A nanobody against bacterial cytidine deaminase

The surface of bacterial cytidine deaminase covered by this nanobody consisted of one face of the N-terminal helix, two neighboring strands and the loop joining them. No binding was measured for this account, and every structure and effect in it is a prediction.

Target sequence: MIERFEPLLEAARAVTGEFPLSPDGLSAGGVGAAILTAGGNVYTGICIDVSCGIGFCAEHAAIAEMLKHRETQIVAVVAVCEEGVLPPCGRCREFMMQIDRRNADAEVMVAEDTVVKLGSLLPFYWNG

Starting nanobody: EVQLVESGGGLVQAGGSLRLSCVASGITIGNRFAAWYRQPPGNERDWVATIHRGQTYYADSVKGRFTVSRDNAKNTLYLQMNSLEPEDTATYYCWDGANNIWGQGTLVTVSS

Numbering runs sequentially along each chain, without an antibody scheme. On the target, the helix presented E3, R4, E6, P7, L8, E10, A11 and A14, while the strands and loop supplied L36 to V42, with V75 nearby. Every substitution was in the nanobody, and each mutant was compared with the reference, the best design up to that point.

The first mutant combined R53→G and Q55→N in CDR2. R53 had hydrogen-bonded to the backbone of target V42, while Q55 had no lasting contact. Computed binding went up, and this mutant became the reference. Neither new residue held a steady contact, nanobody H52 lost its packing on target N41 and its bond to V42, and nanobody A98 loosened from target A38. These losses do not explain the gain.

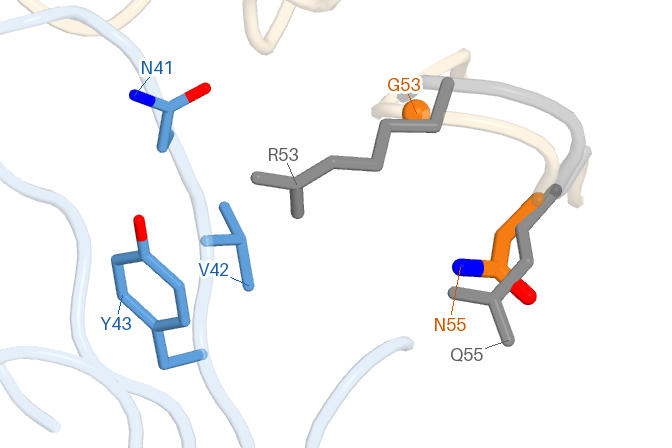
R53→G and Q55→N near target N41, V42 and Y43, with old side chains in gray, new ones in orange and target residues in blue. In every panel, a dashed line is a polar contact in that particular model; the text follows the consensus of the predictions, so the two can differ.

N31→S in CDR1 was paired with W95→Y in CDR3. N31 had grazed target G40 and N41, and W95 had packed on R4 and P7. The pair was predicted to destabilize the complex. S31 grazed only N41, and Y95 kept R4 but lost P7, perhaps because a single ring could not span both.

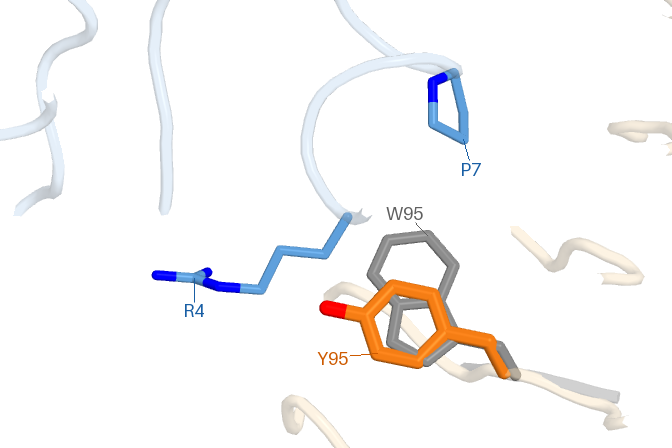
W95→Y beside target R4 and P7.

Next came R32→T in CDR1 with Y57→D in CDR2. R32 had hydrogen-bonded to the target's G39 backbone and packed on G40, while Y57 had lain across E10, A11 and A14. Computed binding fell steeply, despite a new salt bridge from nanobody R45 to target E3. T32 hardly reached G40, and D57 touched only E10. Lost reach and an acid placed against an acid could both have contributed.

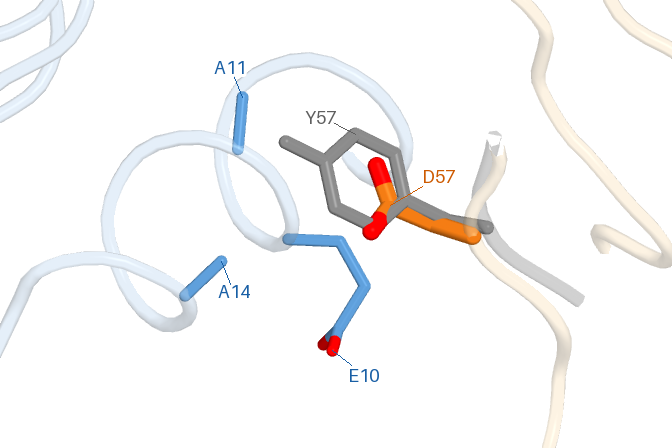
Y57→D with target E10, A11 and A14.

F33→I in CDR1 came with A98→S in CDR3. F33 had packed on target P7, L8, L36 and V42 and made a backbone-to-backbone hydrogen bond with G40. A98 had lightly brushed L36, T37, A38, G40 and V75. The predicted effect was strongly negative. No reliable binding pose emerged, so the cause remained uncertain, although isoleucine's branching close to the backbone may have fitted poorly.

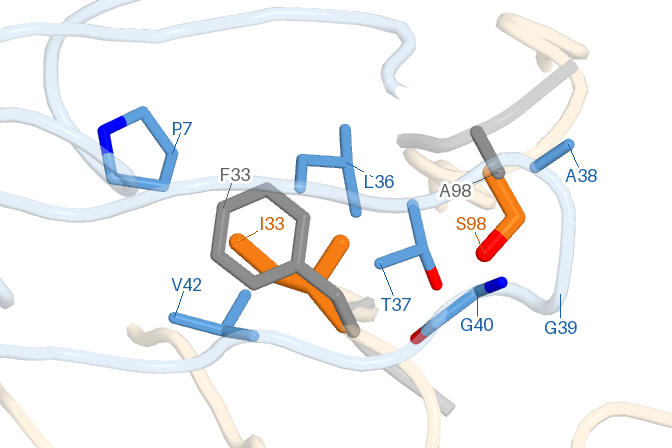
F33→I and A98→S overlaid on the reference pose, near target P7, L36, A38, G40 and V42.

Two aromatic exchanges followed, Y57→W and W95→F, at the residues covering target E10, A11 and A14 and target R4 and P7, respectively. The mutant was inferior by the score. W57 merely skimmed E10, and F95 lost P7 as tyrosine had. Nanobody H52 regained its lost contacts and R45 packed on target E3, but aromatic character alone was apparently not enough to preserve the fit on the helix.

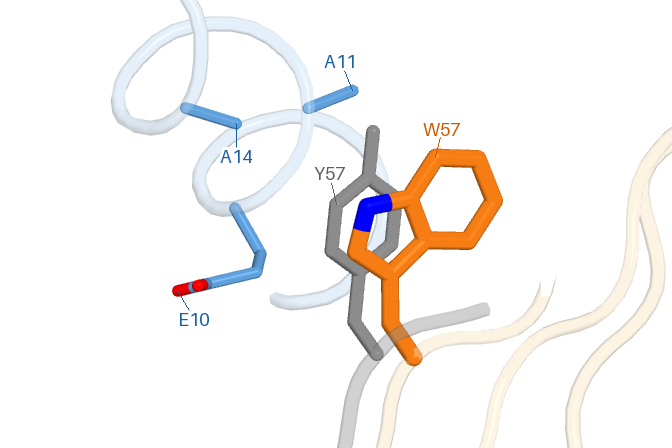
Y57→W with target E10, A11 and A14.

N31→T was tested alone, at the residue that grazed target G40 and N41. Computed binding was essentially unchanged, and the reference stayed. T31 lightly touched N41, consistent with a tolerant position at the rim. This hinted that W95→Y had been the costlier half of its earlier pairing.

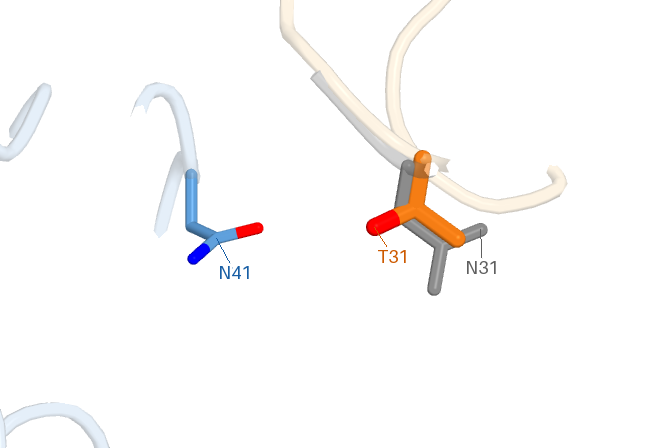
N31→T beside target N41.

Within CDR2, T50→R was combined with Y57→N. T50 had packed on target P7, next to the stretch of helix under Y57. The pair was predicted to destabilize the complex severely. Yet R50 packed on P7 and A11 and formed a salt bridge with E10, to which N57 also hydrogen-bonded. Exposed polar groups give up water to pair with each other, so these bonds may have repaid little of the loss of the tyrosine ring.

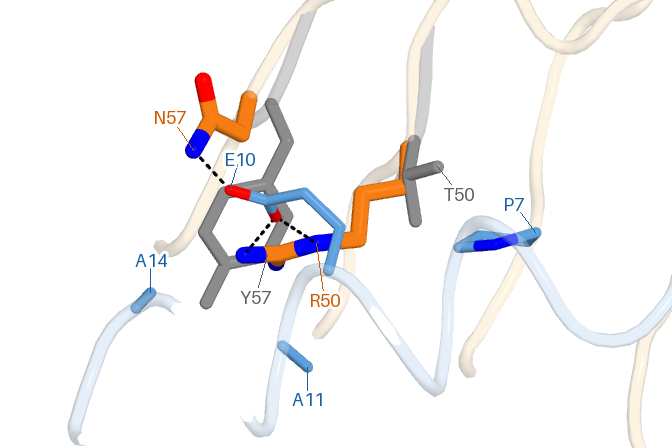
T50→R and Y57→N with target P7, E10, A11 and A14.

A98→V enlarged the small residue that brushed the target's strands and loop. Computed binding went down. V98 packed on target A38 and G40, but nanobody R32 lost both its bond to G39 and its packing on G40. Valine seems to have gained its contacts by displacing a more useful neighbor.

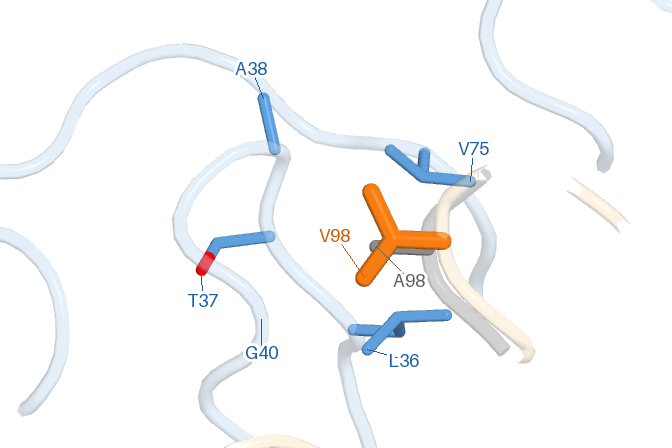
A98→V among target L36, T37, A38, G40 and V75.

F33→T and Y57→K replaced two rings, one bridging target P7 and L8 to L36 and V42, the other covering E10, A11 and A14. The mutant was far inferior by the score. It could not be placed on the target with confidence, possibly because two nonpolar contact patches had been weakened at once.

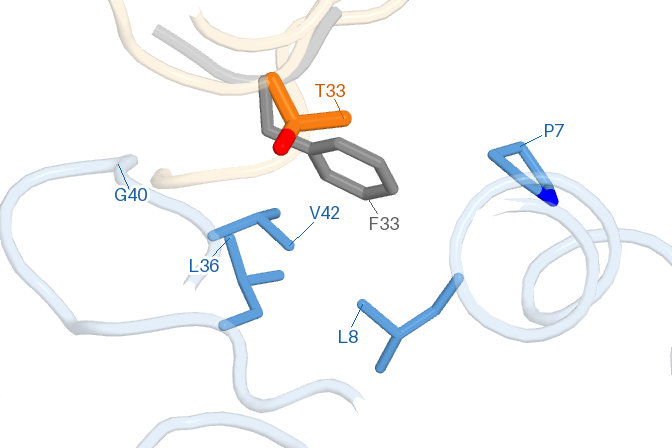
F33→T overlaid on the reference pose, with target P7, L8, L36, G40 and V42.

N100→H changed a CDR3 residue that had only glanced against target R4. The predicted effect was large and negative. No dependable pose was found, and so faint an original contact does not explain the result. The bulkier ring may have disturbed the shape of CDR3.

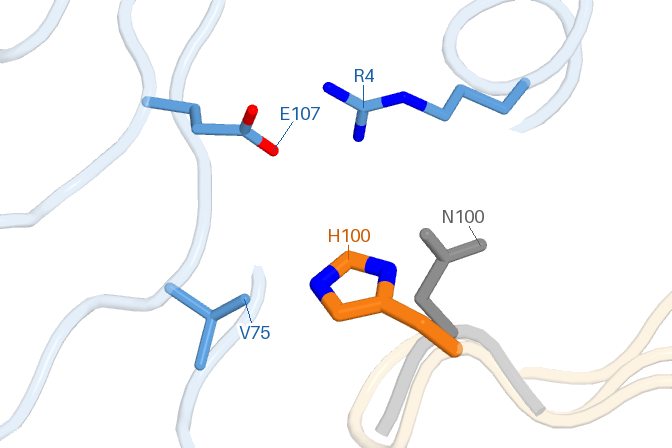
N100→H near target R4, V75 and E107.

A98→Y put a large ring where alanine had brushed target L36 to A38, G40 and V75. Computed binding dropped sharply. The model settled on no convincing pose. Taken with valine, this suggested that the position had little room to spare.

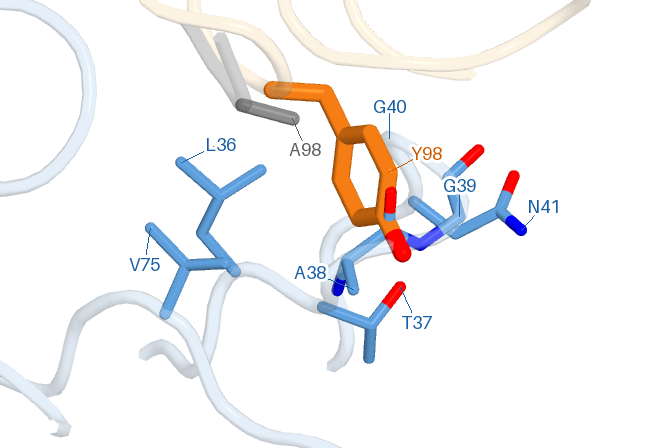
A98→Y overlaid on the reference pose, near target L36 to N41 and V75.

Y57→R was then joined by G97→R in CDR3. Y57 had covered target E10, A11 and A14, and G97 had just reached L36. These substitutions were predicted to destabilize the complex greatly. With no trustworthy pose, there was no evidence that R57 paired with E10. Losing the ring or crowding a long, charged side chain against L36 could each have been responsible.

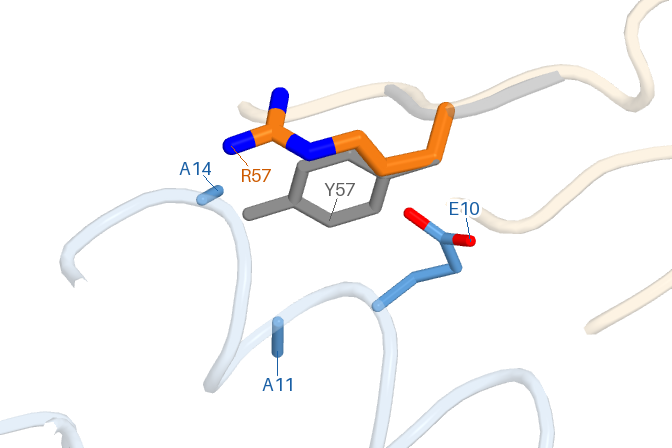
Y57→R overlaid on the reference pose, with target E10, A11 and A14.

R32→A and Y57→N shortened the residues that held the target's G39–G40 loop and its helix from E10 to A14. By the score, the mutant was much inferior. Both new residues made only faint contacts, and the salt bridge from nanobody R45 to target E3 reappeared. As before, that bridge did not seem to compensate for loosening two other sites.

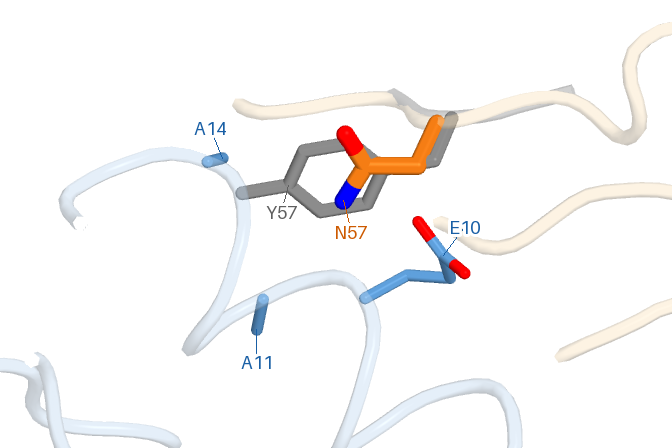
Y57→N with target E10, A11 and A14.

In CDR1, F33→V was paired with A35→Y. F33 had spanned the target's helix and strands, while A35 had scarcely touched P7. The predicted effect was heavily negative. V33 kept G40 and V42 but lost P7, L8 and L36. Y35 packed on P7, while nanobody T50 lost P7 and Y57 lost E10 and A11. Nanobody H52 and A98 gained contacts with target N41 and A38, suggesting that the binder had tilted away from the helix.

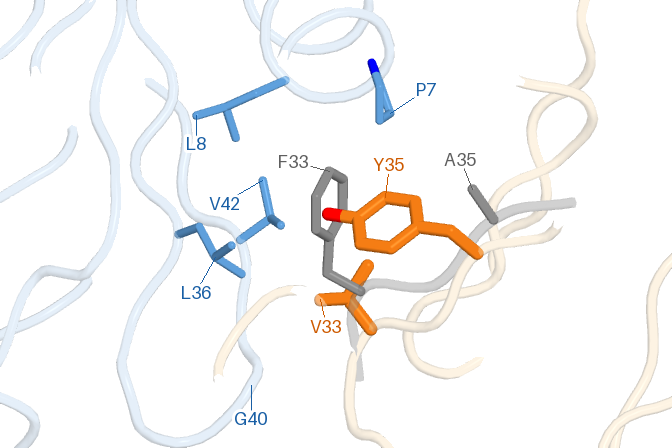
F33→V and A35→Y with target P7, L8, L36, G40 and V42.

H52→Q and Y57→H altered the CDR2 residues resting on target V42 and on E10, A11 and A14. Computed binding declined. Q52 still packed on V42, whereas H57 kept only E10. The smaller, more polar ring's loss of both alanines was a plausible cause, though it was not tested alone.

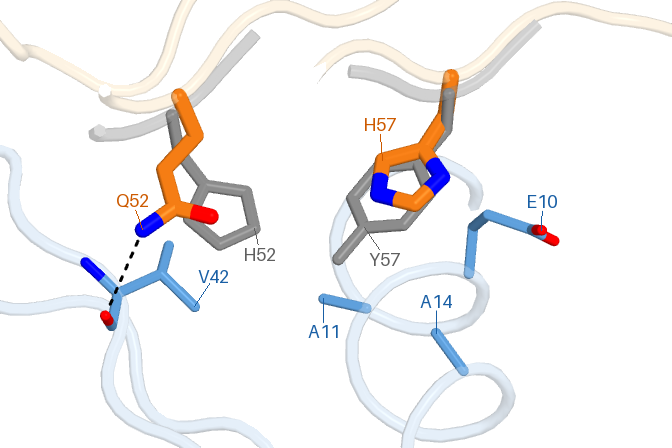
H52→Q and Y57→H with target E10, A11, A14 and V42.

F33→L alone changed the residue packed among target P7, L8, L36 and V42. It was predicted to stabilize the complex, and the mutant became the reference. L33 gave up L8 but kept the other three and the backbone bond to G40. In the framework, W47 gained a backbone hydrogen bond to target E3, although D46 came near that like charge. Leucine, branching farther from the backbone than isoleucine, valine or threonine, may have kept enough nonpolar reach while seating more easily than phenylalanine.

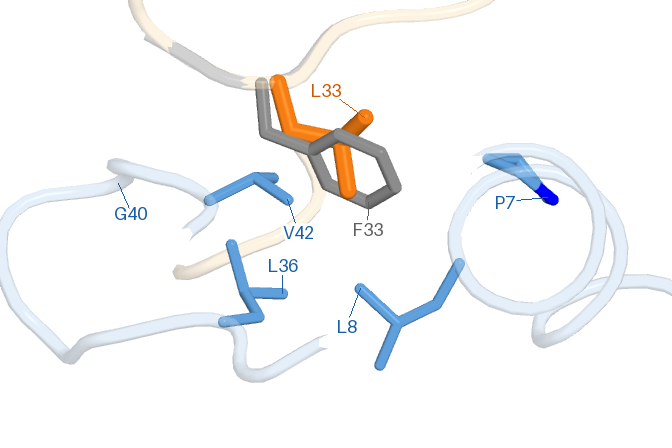
F33→L with target P7, L8, L36, G40 and V42.

N100→D placed a negative charge where asparagine had glanced against target R4. The predicted effect was neutral, and the substitution was not kept. D100 touched R4 just as lightly and formed no salt bridge. Its similarity to asparagine in size and shape may explain why it was tolerated when histidine was not.

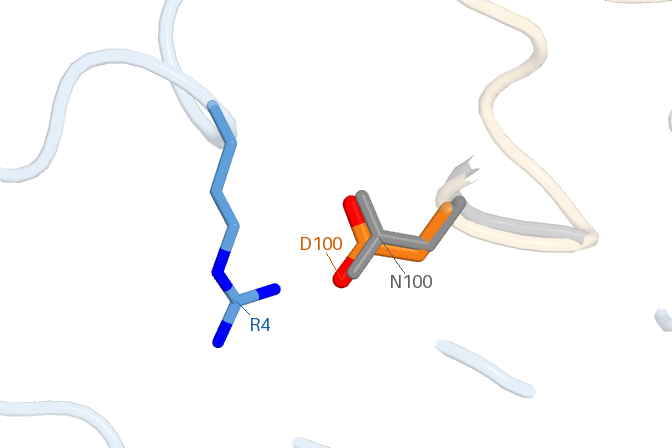
N100→D beside target R4.

R32→M and N100→L made two polar residues nonpolar, one that had bonded to target G39 and packed on G40, and one at the edge of R4. Computed binding went far down. No credible pose remained. Methionine's side chain cannot donate arginine's hydrogen bond, but position 100 had also proved sensitive, so neither substitution could take sole blame.

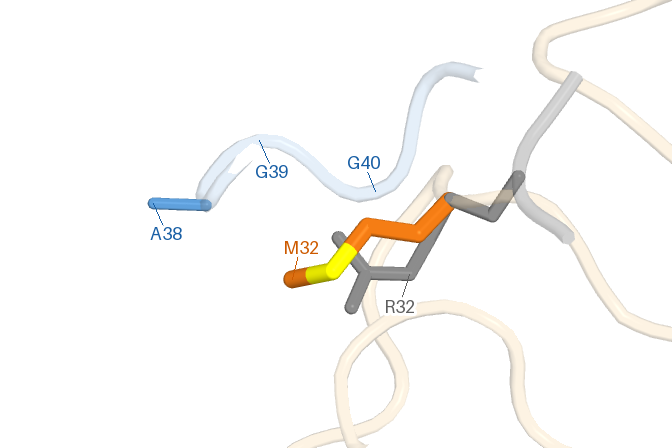
R32→M near target A38, G39 and G40.

A34→T in CDR1 was combined with T50→S in CDR2. A34 had made no steady target contact, and T50 had packed on P7. The mutant was superior by the score and became the reference. T34 likewise stayed off the target, and S50 kept P7. Nanobody Y37 gained packing on target R4, while Y57 lost A14. A subtle reseating on the helix is possible, but the contacts do not clearly account for the gain.

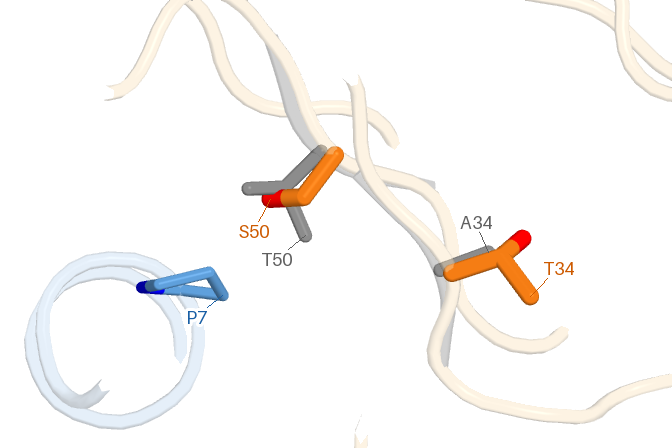
A34→T and T50→S near target P7.

The best design overall carried F33→L, A34→T, T50→S, R53→G and Q55→N. It was far superior to the start by the score, and its interface was predicted with confidence.

Final nanobody: EVQLVESGGGLVQAGGSLRLSCVASGITIGNRLTAWYRQPPGNERDWVASIHGGNTYYADSVKGRFTVSRDNAKNTLYLQMNSLEPEDTATYYCWDGANNIWGQGTLVTVSS

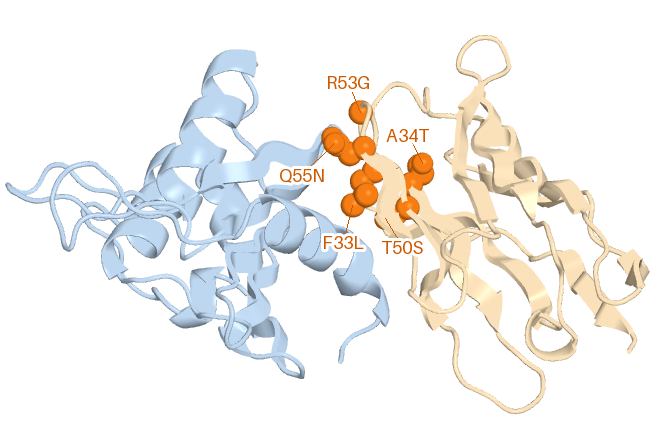
The final complex, with the target in pale blue, the nanobody in pale orange and side chains that differ from the start as orange spheres.

The predictions favored a binder that surrounded target P7, here with L33, Y37, W47, S50 and W95. Leucine was preferred at position 33, linking P7 to target L36 and V42 while its backbone bonded to G40. Framework Y37 and W47, never varied, also held the helix around E3. The favored designs kept tryptophan at 95 over target R4 and P7, tyrosine at 57 over E10 and A11, and arginine at 32 to bond with the G39 backbone. Every replacement of these three came in an inferior mutant, though always alongside a second substitution.

The predictions also favored small residues at nanobody positions 50 and 98, and asparagine or aspartate at 100. They argued against bulk at 98 or 100, and less directly against bulk at 35 or 97 and branching close to the backbone at 33. Trading the close fit on the helix for salt bridges to target E3 or E10 was never favored.